Antibody Fv variants against Escherichia coli YhhL

Target, the uncharacterized Escherichia coli protein YhhL: MLINIGRLLMLCVWGFLILNLVHPFPRPLNIFVNVALIFTVLMHGMQLALLKSTLPKDGPQMTTAEKVRIFLFGVFELLAWQKKFKVKK

Starting Fv, numbered sequentially along each chain: VH: EVQLVQSGAEVKKPGSSVKVSCKASGGTSNRYSISWVRQAPGQGLEWMGVIVPTDGKTDYAQKFQGRVTITADESTSTAYMELSSLRSEDTAVYYCARAEYGDDGSVDHYWGQGTLVTVSS VL: NFMLTQPHSVSESPGKTVTISCTRSSGSIDDYFVQWYQQRPGSAPTTVIYRDDERQSGVPDRFSGSIDSSSNSASLTISGLKTEDEADYYCQSRDTKGGPPVFGGGTKLTVL

The two are predicted to dock like this:
Amino acid sequence: MLINIGRLLMLCVWGFLILNLVHPFPRPLNIFVNVALIFTVLMHGMQLALLKSTLPKDGPQMTTAEKVRIFLFGVFELLAWQKKFKVKK
Amino acid sequence: EVQLVQSGAEVKKPGSSVKVSCKASGGTSNRYSISWVRQAPGQGLEWMGVIVPTDGKTDYAQKFQGRVTITADESTSTAYMELSSLRSEDTAVYYCARAEYGDDGSVDHYWGQGTLVTVSS
Amino acid sequence: NFMLTQPHSVSESPGKTVTISCTRSSGSIDDYFVQWYQQRPGSAPTTVIYRDDERQSGVPDRFSGSIDSSSNSASLTISGLKTEDEADYYCQSRDTKGGPPVFGGGTKLTVL
């Protein structure tokens, strides 16, 4: 399924970003990869915050595990969660 | 199965406050909300507010903003609704309602038996 | 701000089918889920339909919910009416995704 392909893609992206933290790439590439890491963290954090702000106050609450998965996998996990709880767009 | 048991009927004077409790038994979900709905004699249902006990977030109907306070104590599985500055038009049956969200996306709904609050001078 | 308008009363014979309407005054009925509640005389309400057309567990299949976009309304349909279905029925919806719920005025179903 496309969502699972997206999950796999994000695992590869995280691996690449973290590899640069452990064994930095030659300059200037290591700088670009670090900027990409910061951007990824910010974008996935913002996606999680946006989902939380669009839910009804009395609607389904996210578990800690679901929050972590949405942070790690970004839009792919967000779409999966919305589909399960039948969130209206 | 969840059962919601509310506190008993109360008679109050105008200007006073009432605090109605709603105790849940048998709840298994970490995803739930408790709403308060009232019904004046011979009238329809009126939403008052909601609490999500796990994070303590509340929302109140505009009509009751400033007079209603909804709280919850997870250690006793009990939600409370306190309505202050009572007037005769606050005479009603007050219901709690619980929505539980399953991990599969299903929803189960439960209602308390109701608490009659009579406000008379 | 919006209102949900229901007929004041409906009646029908046992074994027949009745439909209770719930018309939204402003905004689209499609944008927010509709719930249906049953209240038998002297009893607390119970939820029969949620998320437009999903039956609460324990609710017979003869209860169904539907949405009609063209009339901007929701409907509760009860087939095979039984005398135990005699009750008040309320619809409920929202104005925004996180907005407060609004109840319809209620419909008294009489089974003759």
């Amino acid at each position: 399924m496309l969502i699972n392909i997206g999950r796999l893609l994000m695992l590869c992206v995280w691996g690449f970003l973290i590899l640069n933290l452990v064994h930095p790439f030659p300059r200037p590439l290591n700088i670009f990869v670090n900027v990409a890491l910061i951007f990824t963290v910010l974008m996935h954090g913002m996606q999680l915050a946006l989902l939380k702000s669009t839910l009804p106050k009395d609607g389904p609450q996210m578990t800690t595990a679901e929050k972590v998965r949405i942070f790690l996998f970004g839009v792919f996990e967000l779409l999966a969660w919305q589909k399960k709880f039948k969130v209206k767009k | 199965e969840v059962q919601l048991v509310q506190s008993g009927a109360e008679v109050k004077k105008p200007g006073s406050s009432v605090k109605v409790s709603c105790k849940a038994s048998g709840g298994t979900s970490n995803r739930y909300s408790i709403s308060w709905v009232r019904q004046a004699p011979g009238q329809g249902l009126e939403w008052m507010g909601v609490i999500v006990p796990t994070d303590g977030k509340t929302d109140y109907a505009q009509k009751f903003q400033g007079r209603v306070t909804i709280t919850a104590d997870e250690s006793t599985s009990t939600a409370y609704m306190e309505l202050s500055s009572l007037r005769s038009e606050d005479t009603a049956v007050y219901y709690c309602a619980r929505a539980e969200y399953g991990d599969d996306g299903s929803v189960d709904h439960y209602w308390g038996q109701g608490t009659l609050v009579t406000v008379s001078s | 701000n919006f209102m949900l308008t229901q007929p004041h009363s409906v009646s029908e014979s046992p074994g027949k089918t009745v439909t209770i309407s719930c018309t939204r005054s402003s905004g689209s009925i499609d944008d927010y889920f509709v719930q249906w509640y049953q209240q038998r005389p002297g009893s607390a309400p119970t939820t029969v339909i949620y998320r437009d057309d999903e039956r609460q567990s324990g609710v017979p299949d003869r209860f169904s919910g539907s949405i009609d976009s063209s009339s901007n309304s929701a409907s509760l349909t009860i087939s095979g009416l039984k005398t135990e279905d005699e009750a008040d029925y309320y619809c409920q919806s929202r104005d925004t995704k996180g907005g407060p719920p609004v109840f319809g005025g209620g419909t008294k179903l009489t089974v003759l």

All structures and binding changes were predicted by a computational model rather than measured.

Design 1. The edits were VH Tyr32 to His, VH Tyr101 to Gly and VL Arg51 to Gln. The Tyr32 backbone had hydrogen-bonded to target Gln61, Tyr101 had engaged the target loop at Asp58–Pro60, and Arg51 had lain near like-charged target Lys86. Carrying these edits, the binder was greatly impaired in predicted binding relative to the starting Fv, which remained the template. It could not be placed reliably on the target. Losing the Tyr101 ring was one possible cause.

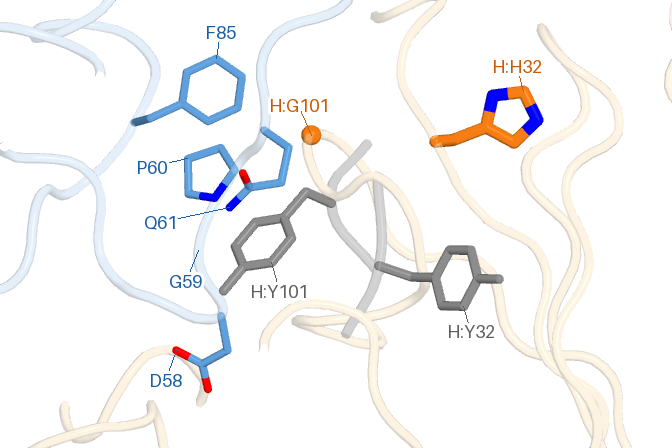
VH Tyr101 to Gly and VH Tyr32 to His, with old side chains gray, new ones orange, and target Asp58–Gln61 and Phe85 blue. Each close-up shows one of several predicted models, with close polar atoms joined by dashes; only those that persist from model to model count as bonds in the text.

Design 2. VL Lys97 to Arg altered a CDR-L3 residue that had grazed target Thr54, Pro56, Lys88 and Lys89. The edit was predicted to be binding-neutral and was not kept. Arginine hydrogen-bonded to target Thr54 and the Lys88 backbone, while VH Tyr32 lost its backbone bond, perhaps offsetting the gain.

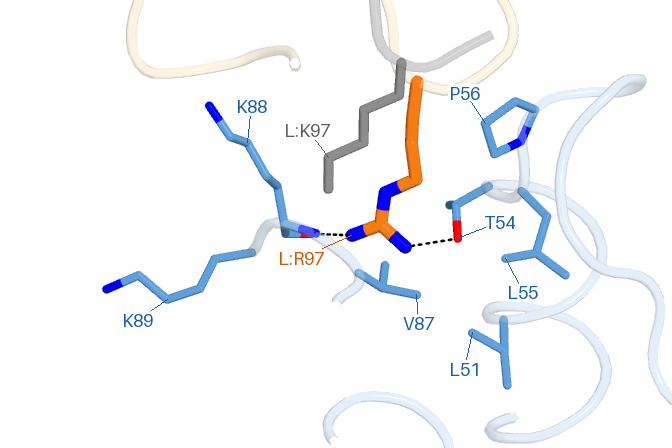
VL Lys97 to Arg, with target Thr54–Pro56 and Val87–Lys89.

Design 3. VH Gly102 to Val accompanied VL Glu54 to Trp and VL Arg94 to Gln. Gly102 had brushed target Phe85, while Glu54 and Arg94 had formed salt bridges with target Lys86 and Asp58, respectively. With these edits in place, the binder was expected to bind far worse, and the template stood. Its placement was uncertain, but neither VL replacement could have preserved a salt bridge.

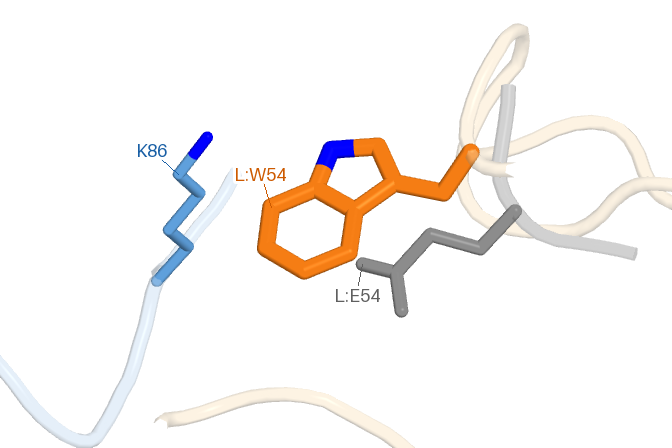
VL Glu54 to Trp, with target Lys86.

Design 4. The edits were VH Thr54 to Ser, VL Phe33 to Tyr and VL Lys97 to Pro. VH Thr54 had lacked lasting contact, Phe33 had rested against target Lys88, and Lys97 had been peripheral. This variant was modelled to bind about as well as the template and was set aside. The tyrosine added a hydrogen bond to the target Lys86 backbone, but the VH Tyr32 bond and the salt bridge from VH Asp59 to target Lys57 disappeared.

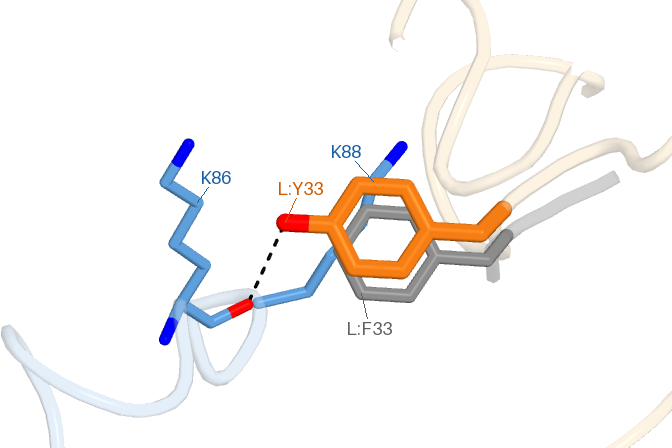
VL Phe33 to Tyr, with target Lys86 and Lys88.

Design 5. VL Phe33 to Tyr and VL Lys97 to Pro recurred with VL Gly98 to Leu, where glycine had lightly touched target Pro56. Carrying all three, the binder was improved in predicted binding and became the template. Tyr33 bonded to the target Lys86 backbone and lay against Lys86 and Lys88, while Leu98 brushed target Ser53, Leu55 and Pro56. Comparison with design 4 suggested a role for leucine's nonpolar surface, although the two also differed at VH position 54.

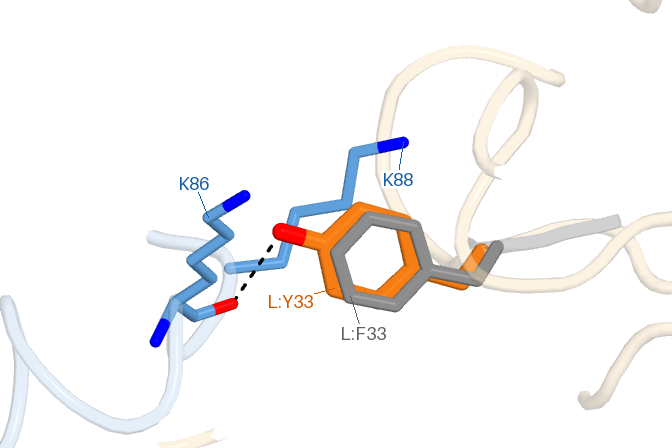
VL Phe33 to Tyr, beside target Lys86 and Lys88.

Design 6. VH Arg31 to Ser was combined with VH Tyr32 to Leu and VL Glu54 to Tyr. Arg31 had contacted target Pro60, Gln61 and Phe85 and formed a salt bridge with Glu66; the other two had engaged target Gln61 and Lys86. The combination was a large predicted loss for binding and was discarded. No dependable arrangement emerged. Serine lacked arginine's reach and charge, which may have contributed.

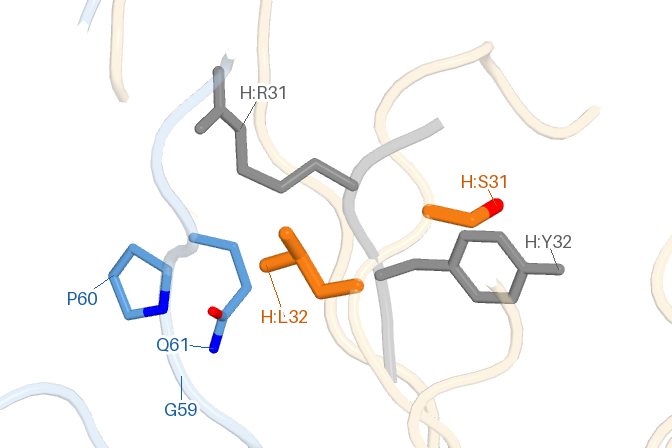
VH Arg31 to Ser and VH Tyr32 to Leu, with the old binder laid onto the new pose and target Gly59–Gln61 drawn.

Design 7. VH Lys57 to Ser changed a CDR-H2 residue with no persistent target contact. With serine in place, the binder was predicted to bind better and became the template. Ser57 and VH Val50 now met target Lys57, and VH Tyr101 reached target Phe85. Removing a long, positive side chain probably let the target's lysine settle closer.

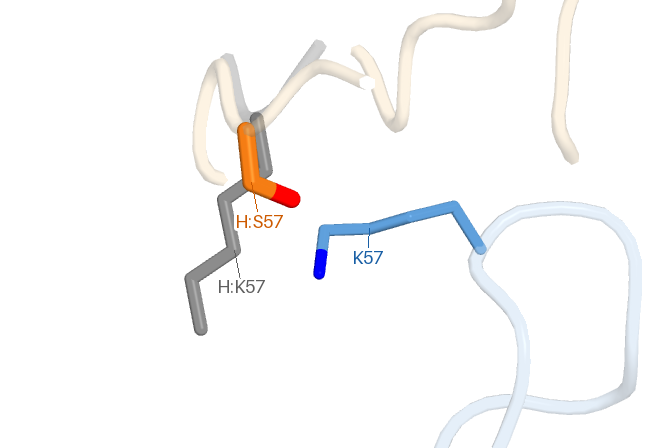
VH Lys57 to Ser, with target Lys57.

Design 8. The edits were VH Asp108 to Glu, VL Asp30 to Glu and VL Gln56 to Pro. Only Asp30 had made steady contact, through a backbone hydrogen bond to target Lys88. The variant was computed to bind about the same and was not retained. Glu30 kept that bond, which needed no particular side chain, and the other two positions stayed disengaged.

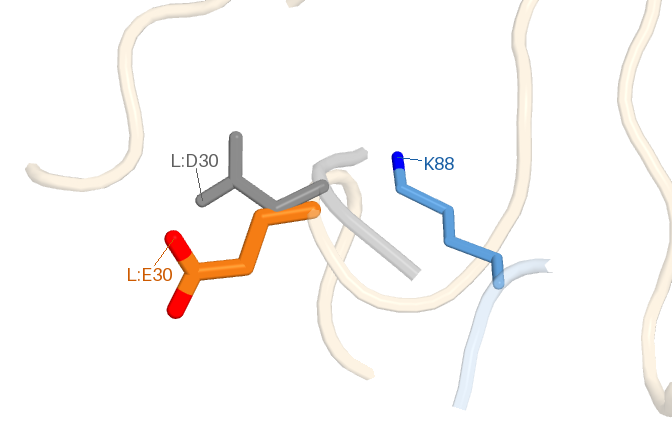
VL Asp30 to Glu, with target Lys88.

Design 9. VH received Tyr32 to Leu, Val50 to Trp and Tyr101 to Phe. Tyr32 had bonded to target Gln61, Val50 had lain against target Lys57 and Asp58, and Tyr101 had hydrogen-bonded to the target Asp58 backbone. Carrying these edits, the binder was severely impaired in modelled binding, so the template stayed. Leu32 lost contact, Trp50 kept valine's partners, and Phe101 still covered the loop but lost the hydrogen bond and target Phe85. The missing hydroxyl and tryptophan's bulk were both plausible causes.

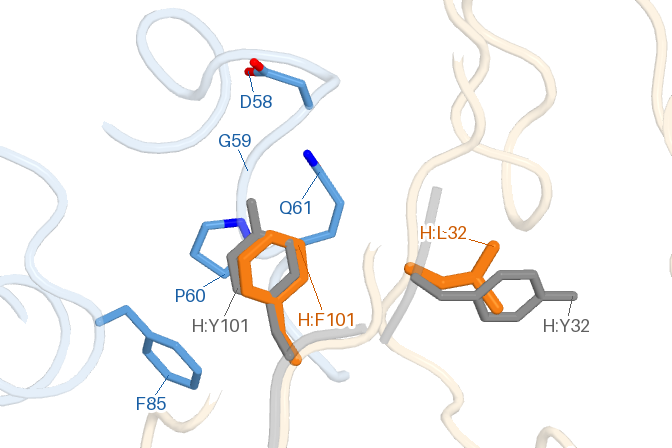
VH Tyr101 to Phe and VH Tyr32 to Leu, with target Asp58–Gln61 and Phe85.

Design 10. VH Tyr32 to His was made alone, at the residue whose backbone had bonded to target Gln61. It was binding-neutral in the prediction and was not adopted. Histidine preserved the bond, suggesting that the loss in design 1 had involved the other edits.

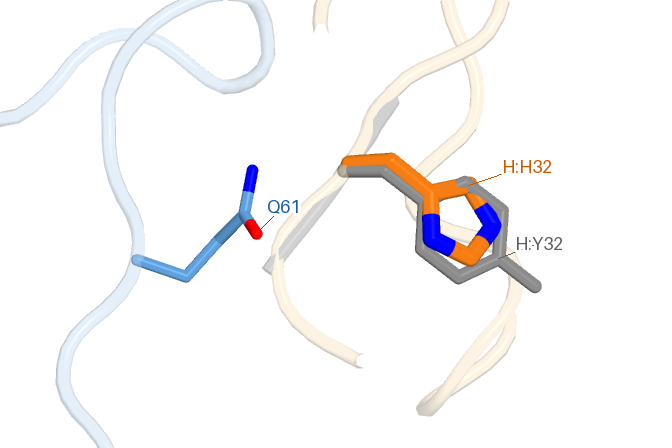
VH Tyr32 to His, with target Gln61.

Design 11. VH Val50 to Pro came with VL Glu54 to Tyr and VL Arg94 to Phe. Val50 and Arg94 had both contacted target Asp58, and Glu54 had paired with target Lys86. With these in place, the binder was expected to bind far worse and was dropped. The complex could not be modelled with confidence. As in design 3, target Asp58 was deprived of its positive partner, a possible shared cause.

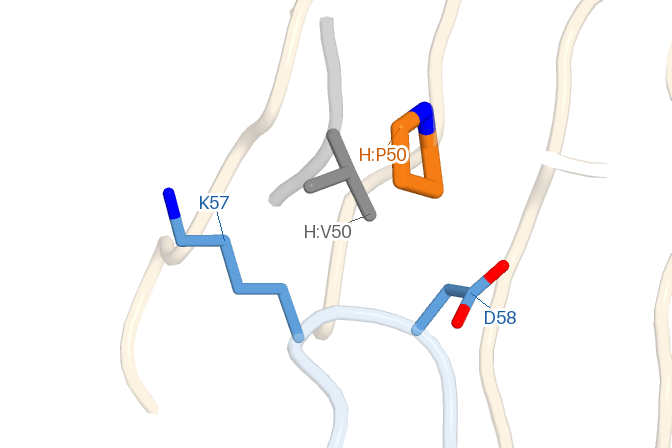
VH Val50 to Pro, with target Lys57 and Asp58.

Design 12. VH Gly102 to Pro was paired with VL Asp30 to Glu. Glycine had skimmed target Phe85, and the aspartate backbone had bonded to target Lys88. This variant was predicted to bind much like the template, which was retained. Both contacts survived, suggesting that CDR-H3 tolerated proline, although VH Tyr101 packed less extensively.

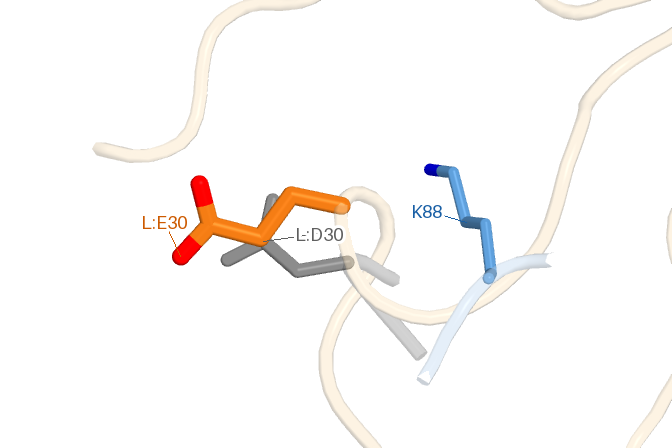
VL Asp30 to Glu, beside target Lys88.

Design 13. VL Glu54 to Ser replaced the salt-bridge partner of target Lys86. Carrying serine, the binder was essentially unchanged in computed binding, and the edit was not kept. Ser54 made no lasting contact, while VL Asp31 gained a salt bridge with target Lys89, possibly in compensation. Loss of the Glu54 bridge alone therefore seemed unlikely to explain designs 3, 6 and 11.

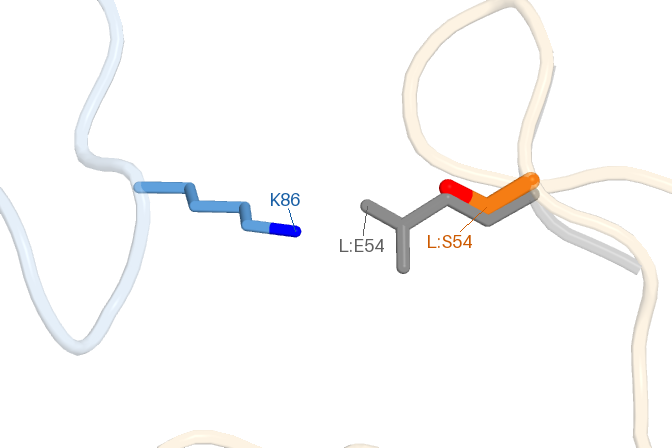
VL Glu54 to Ser, with target Lys86.

Design 14. VH Ala99 to Ile and VH Gly102 to Pro changed CDR-H3 residues that had marginally touched target Asp58 and Phe85, respectively. The pair was a slight predicted gain for binding and entered the template. Both contacts stayed marginal and did not explain the gain. Elsewhere, VL Leu98 closed against target Pro56, and CDR-L1 now engaged target Lys89 in place of Lys88.

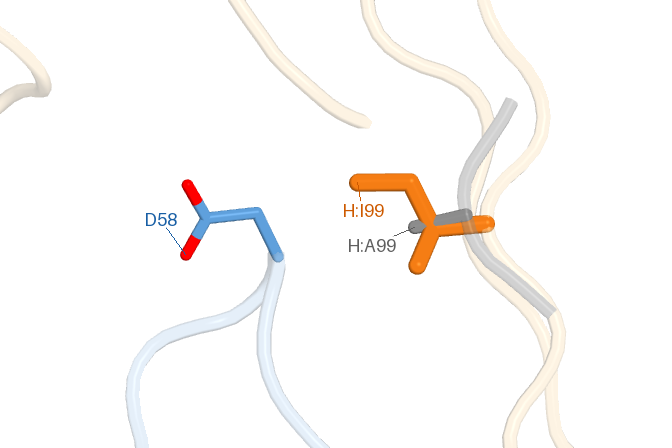
VH Ala99 to Ile, with target Asp58.

Design 15. The edits were VH Ser33 to Phe, VL Tyr32 to Arg and VL Tyr33 to Asp. Ser33 had grazed target Lys57 and Asp58, the Tyr32 backbone had bonded to target Lys89, and Tyr33 had held target Lys86 and Lys89. With these in place, the binder was predicted to bind worse and was rejected. Arg32 bonded to the target Lys89 backbone, and Asp33 traded tyrosine's contacts for a salt bridge with target Lys88. Phe33 pressed against target Asp58 and Gly59, perhaps displacing VH Tyr101, which lost its hydrogen bond there.

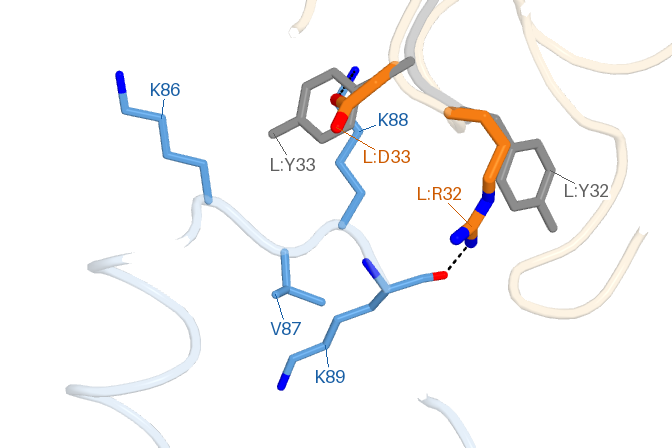
VL Tyr33 to Asp and VL Tyr32 to Arg, with target Lys86–Lys89.

Design 16. VH received Ser57 to Asp, Asp103 to Glu and Gly105 to Met. Ser57 had touched target Lys57, Asp103 had made a backbone bond to target Lys84 near like-charged Glu66, and Gly105 had brushed target Lys84 and Phe85. The variant was modelled to bind far worse and was not kept. Asp57 retained its contact, Glu103 formed a salt bridge with target Lys84, and Met105 lay against that same lysine. These contacts did not explain the loss, although VH Tyr101 parted from target Phe85 and VL Ile29 lost its bond to target Lys89.

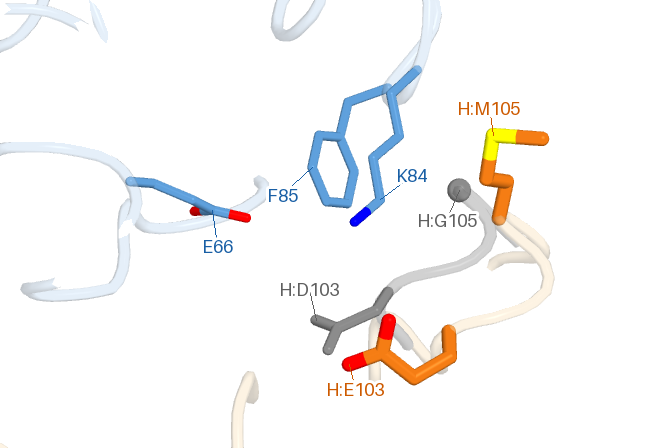
VH Asp103 to Glu and VH Gly105 to Met, with target Glu66, Lys84 and Phe85.

Design 17. VH Val50 to Asn and VH Tyr101 to Asn replaced residues that had together covered target Lys57–Pro60 and Phe85. The pair was a predicted loss for binding, and the template stood. Asn50 hydrogen-bonded to the target Lys57 backbone, but Asn101 reached only target Pro60. Small amides probably could not replace the lost nonpolar surface, though neither edit was tested alone.

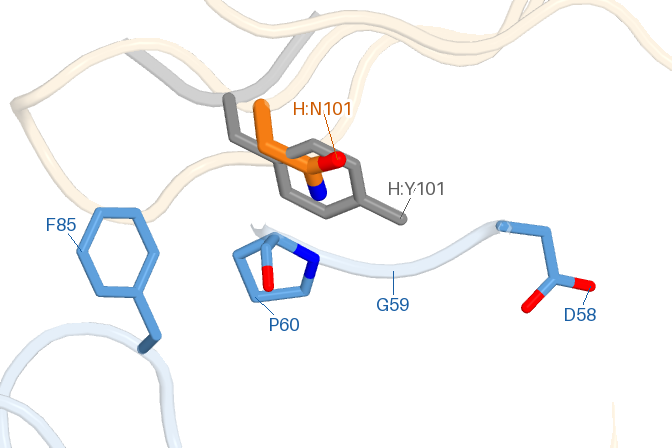
VH Tyr101 to Asn, with target Asp58–Pro60 and Phe85.

Design 18. VH Ser57 to Met lengthened a side chain that had rested against target Lys57. With methionine in place, the binder was expected to bind worse, and serine was retained. Met57 touched target Lys57 and Asp58, but the binder shifted, and VH Val50, Val52 and Asp59 all lost their packing against that lysine. Together with design 7, this suggested that long side chains fitted poorly here.

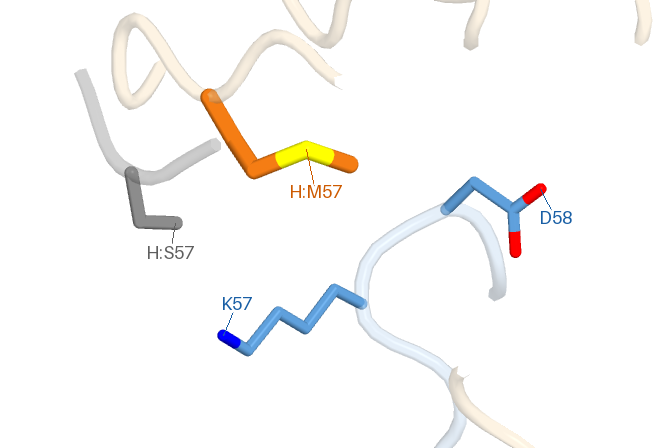
VH Ser57 to Met, with target Lys57 and Asp58.

Design 19. VH Pro102 to Phe changed a residue in glancing contact with target Phe85. The variant was computed to bind about the same and was not adopted. The larger ring still only skimmed that residue, suggesting that this position offered little surface to bury.

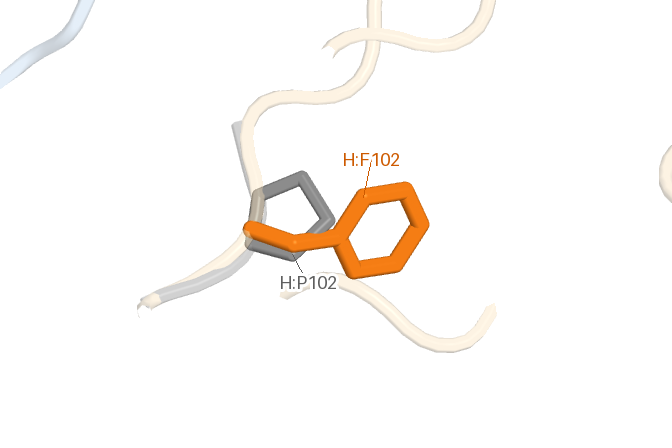
VH Pro102 to Phe, with no target residue near enough to be drawn.

The best design overall was design 14, carrying VH Lys57 to Ser, Ala99 to Ile and Gly102 to Pro, and VL Phe33 to Tyr, Lys97 to Pro and Gly98 to Leu. It was predicted to bind far better than the starting Fv, and its interface was modelled with moderate confidence.

Final sequence: VH: EVQLVQSGAEVKKPGSSVKVSCKASGGTSNRYSISWVRQAPGQGLEWMGVIVPTDGSTDYAQKFQGRVTITADESTSTAYMELSSLRSEDTAVYYCARIEYPDDGSVDHYWGQGTLVTVSS VL: NFMLTQPHSVSESPGKTVTISCTRSSGSIDDYYVQWYQQRPGSAPTTVIYRDDERQSGVPDRFSGSIDSSSNSASLTISGLKTEDEADYYCQSRDTPLGPPVFGGGTKLTVL

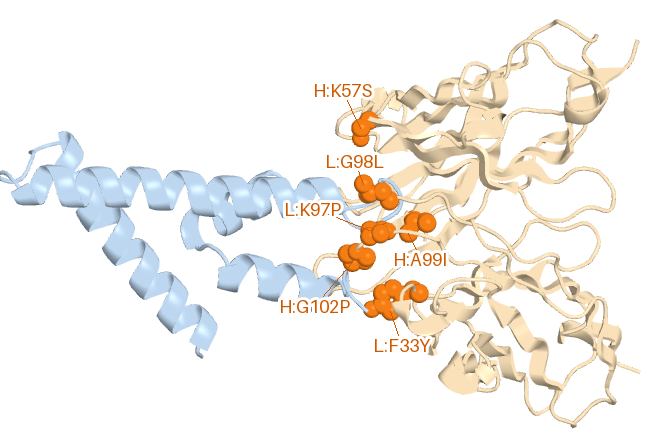
The whole final complex, with the target pale blue, the binder pale orange and side chains differing from the start as orange spheres.

The predictions favored a binder that gripped both the target's Thr54–Gln61 stretch and its lysine-rich tail. On the first, they favored an aromatic ring with a hydroxyl at VH Tyr101, a compact nonpolar residue at VH Val50, and long positive side chains at VL Arg94 and VH Arg31, facing target Asp58 and Glu66, respectively. Every design replacing one of these lost predicted binding, though always alongside other edits. Single edits gave the clearest preference, for a small, uncharged residue at VH position 57 beside target Lys57. As part of one combination, the predictions also favored nonpolar VL Leu98 against target Thr54–Pro56 and VL Tyr33, which could both lie along the tail lysines and bond to the tail backbone.

The predictions disfavored long side chains at VH position 57 and combinations that crowded target Asp58 or removed its partners. VH Tyr32 tolerated histidine, VH position 102 tolerated phenylalanine, and VL Glu54 tolerated serine. Added hydrogen bonds or salt bridges did not reliably improve predicted binding when existing contacts were lost in exchange.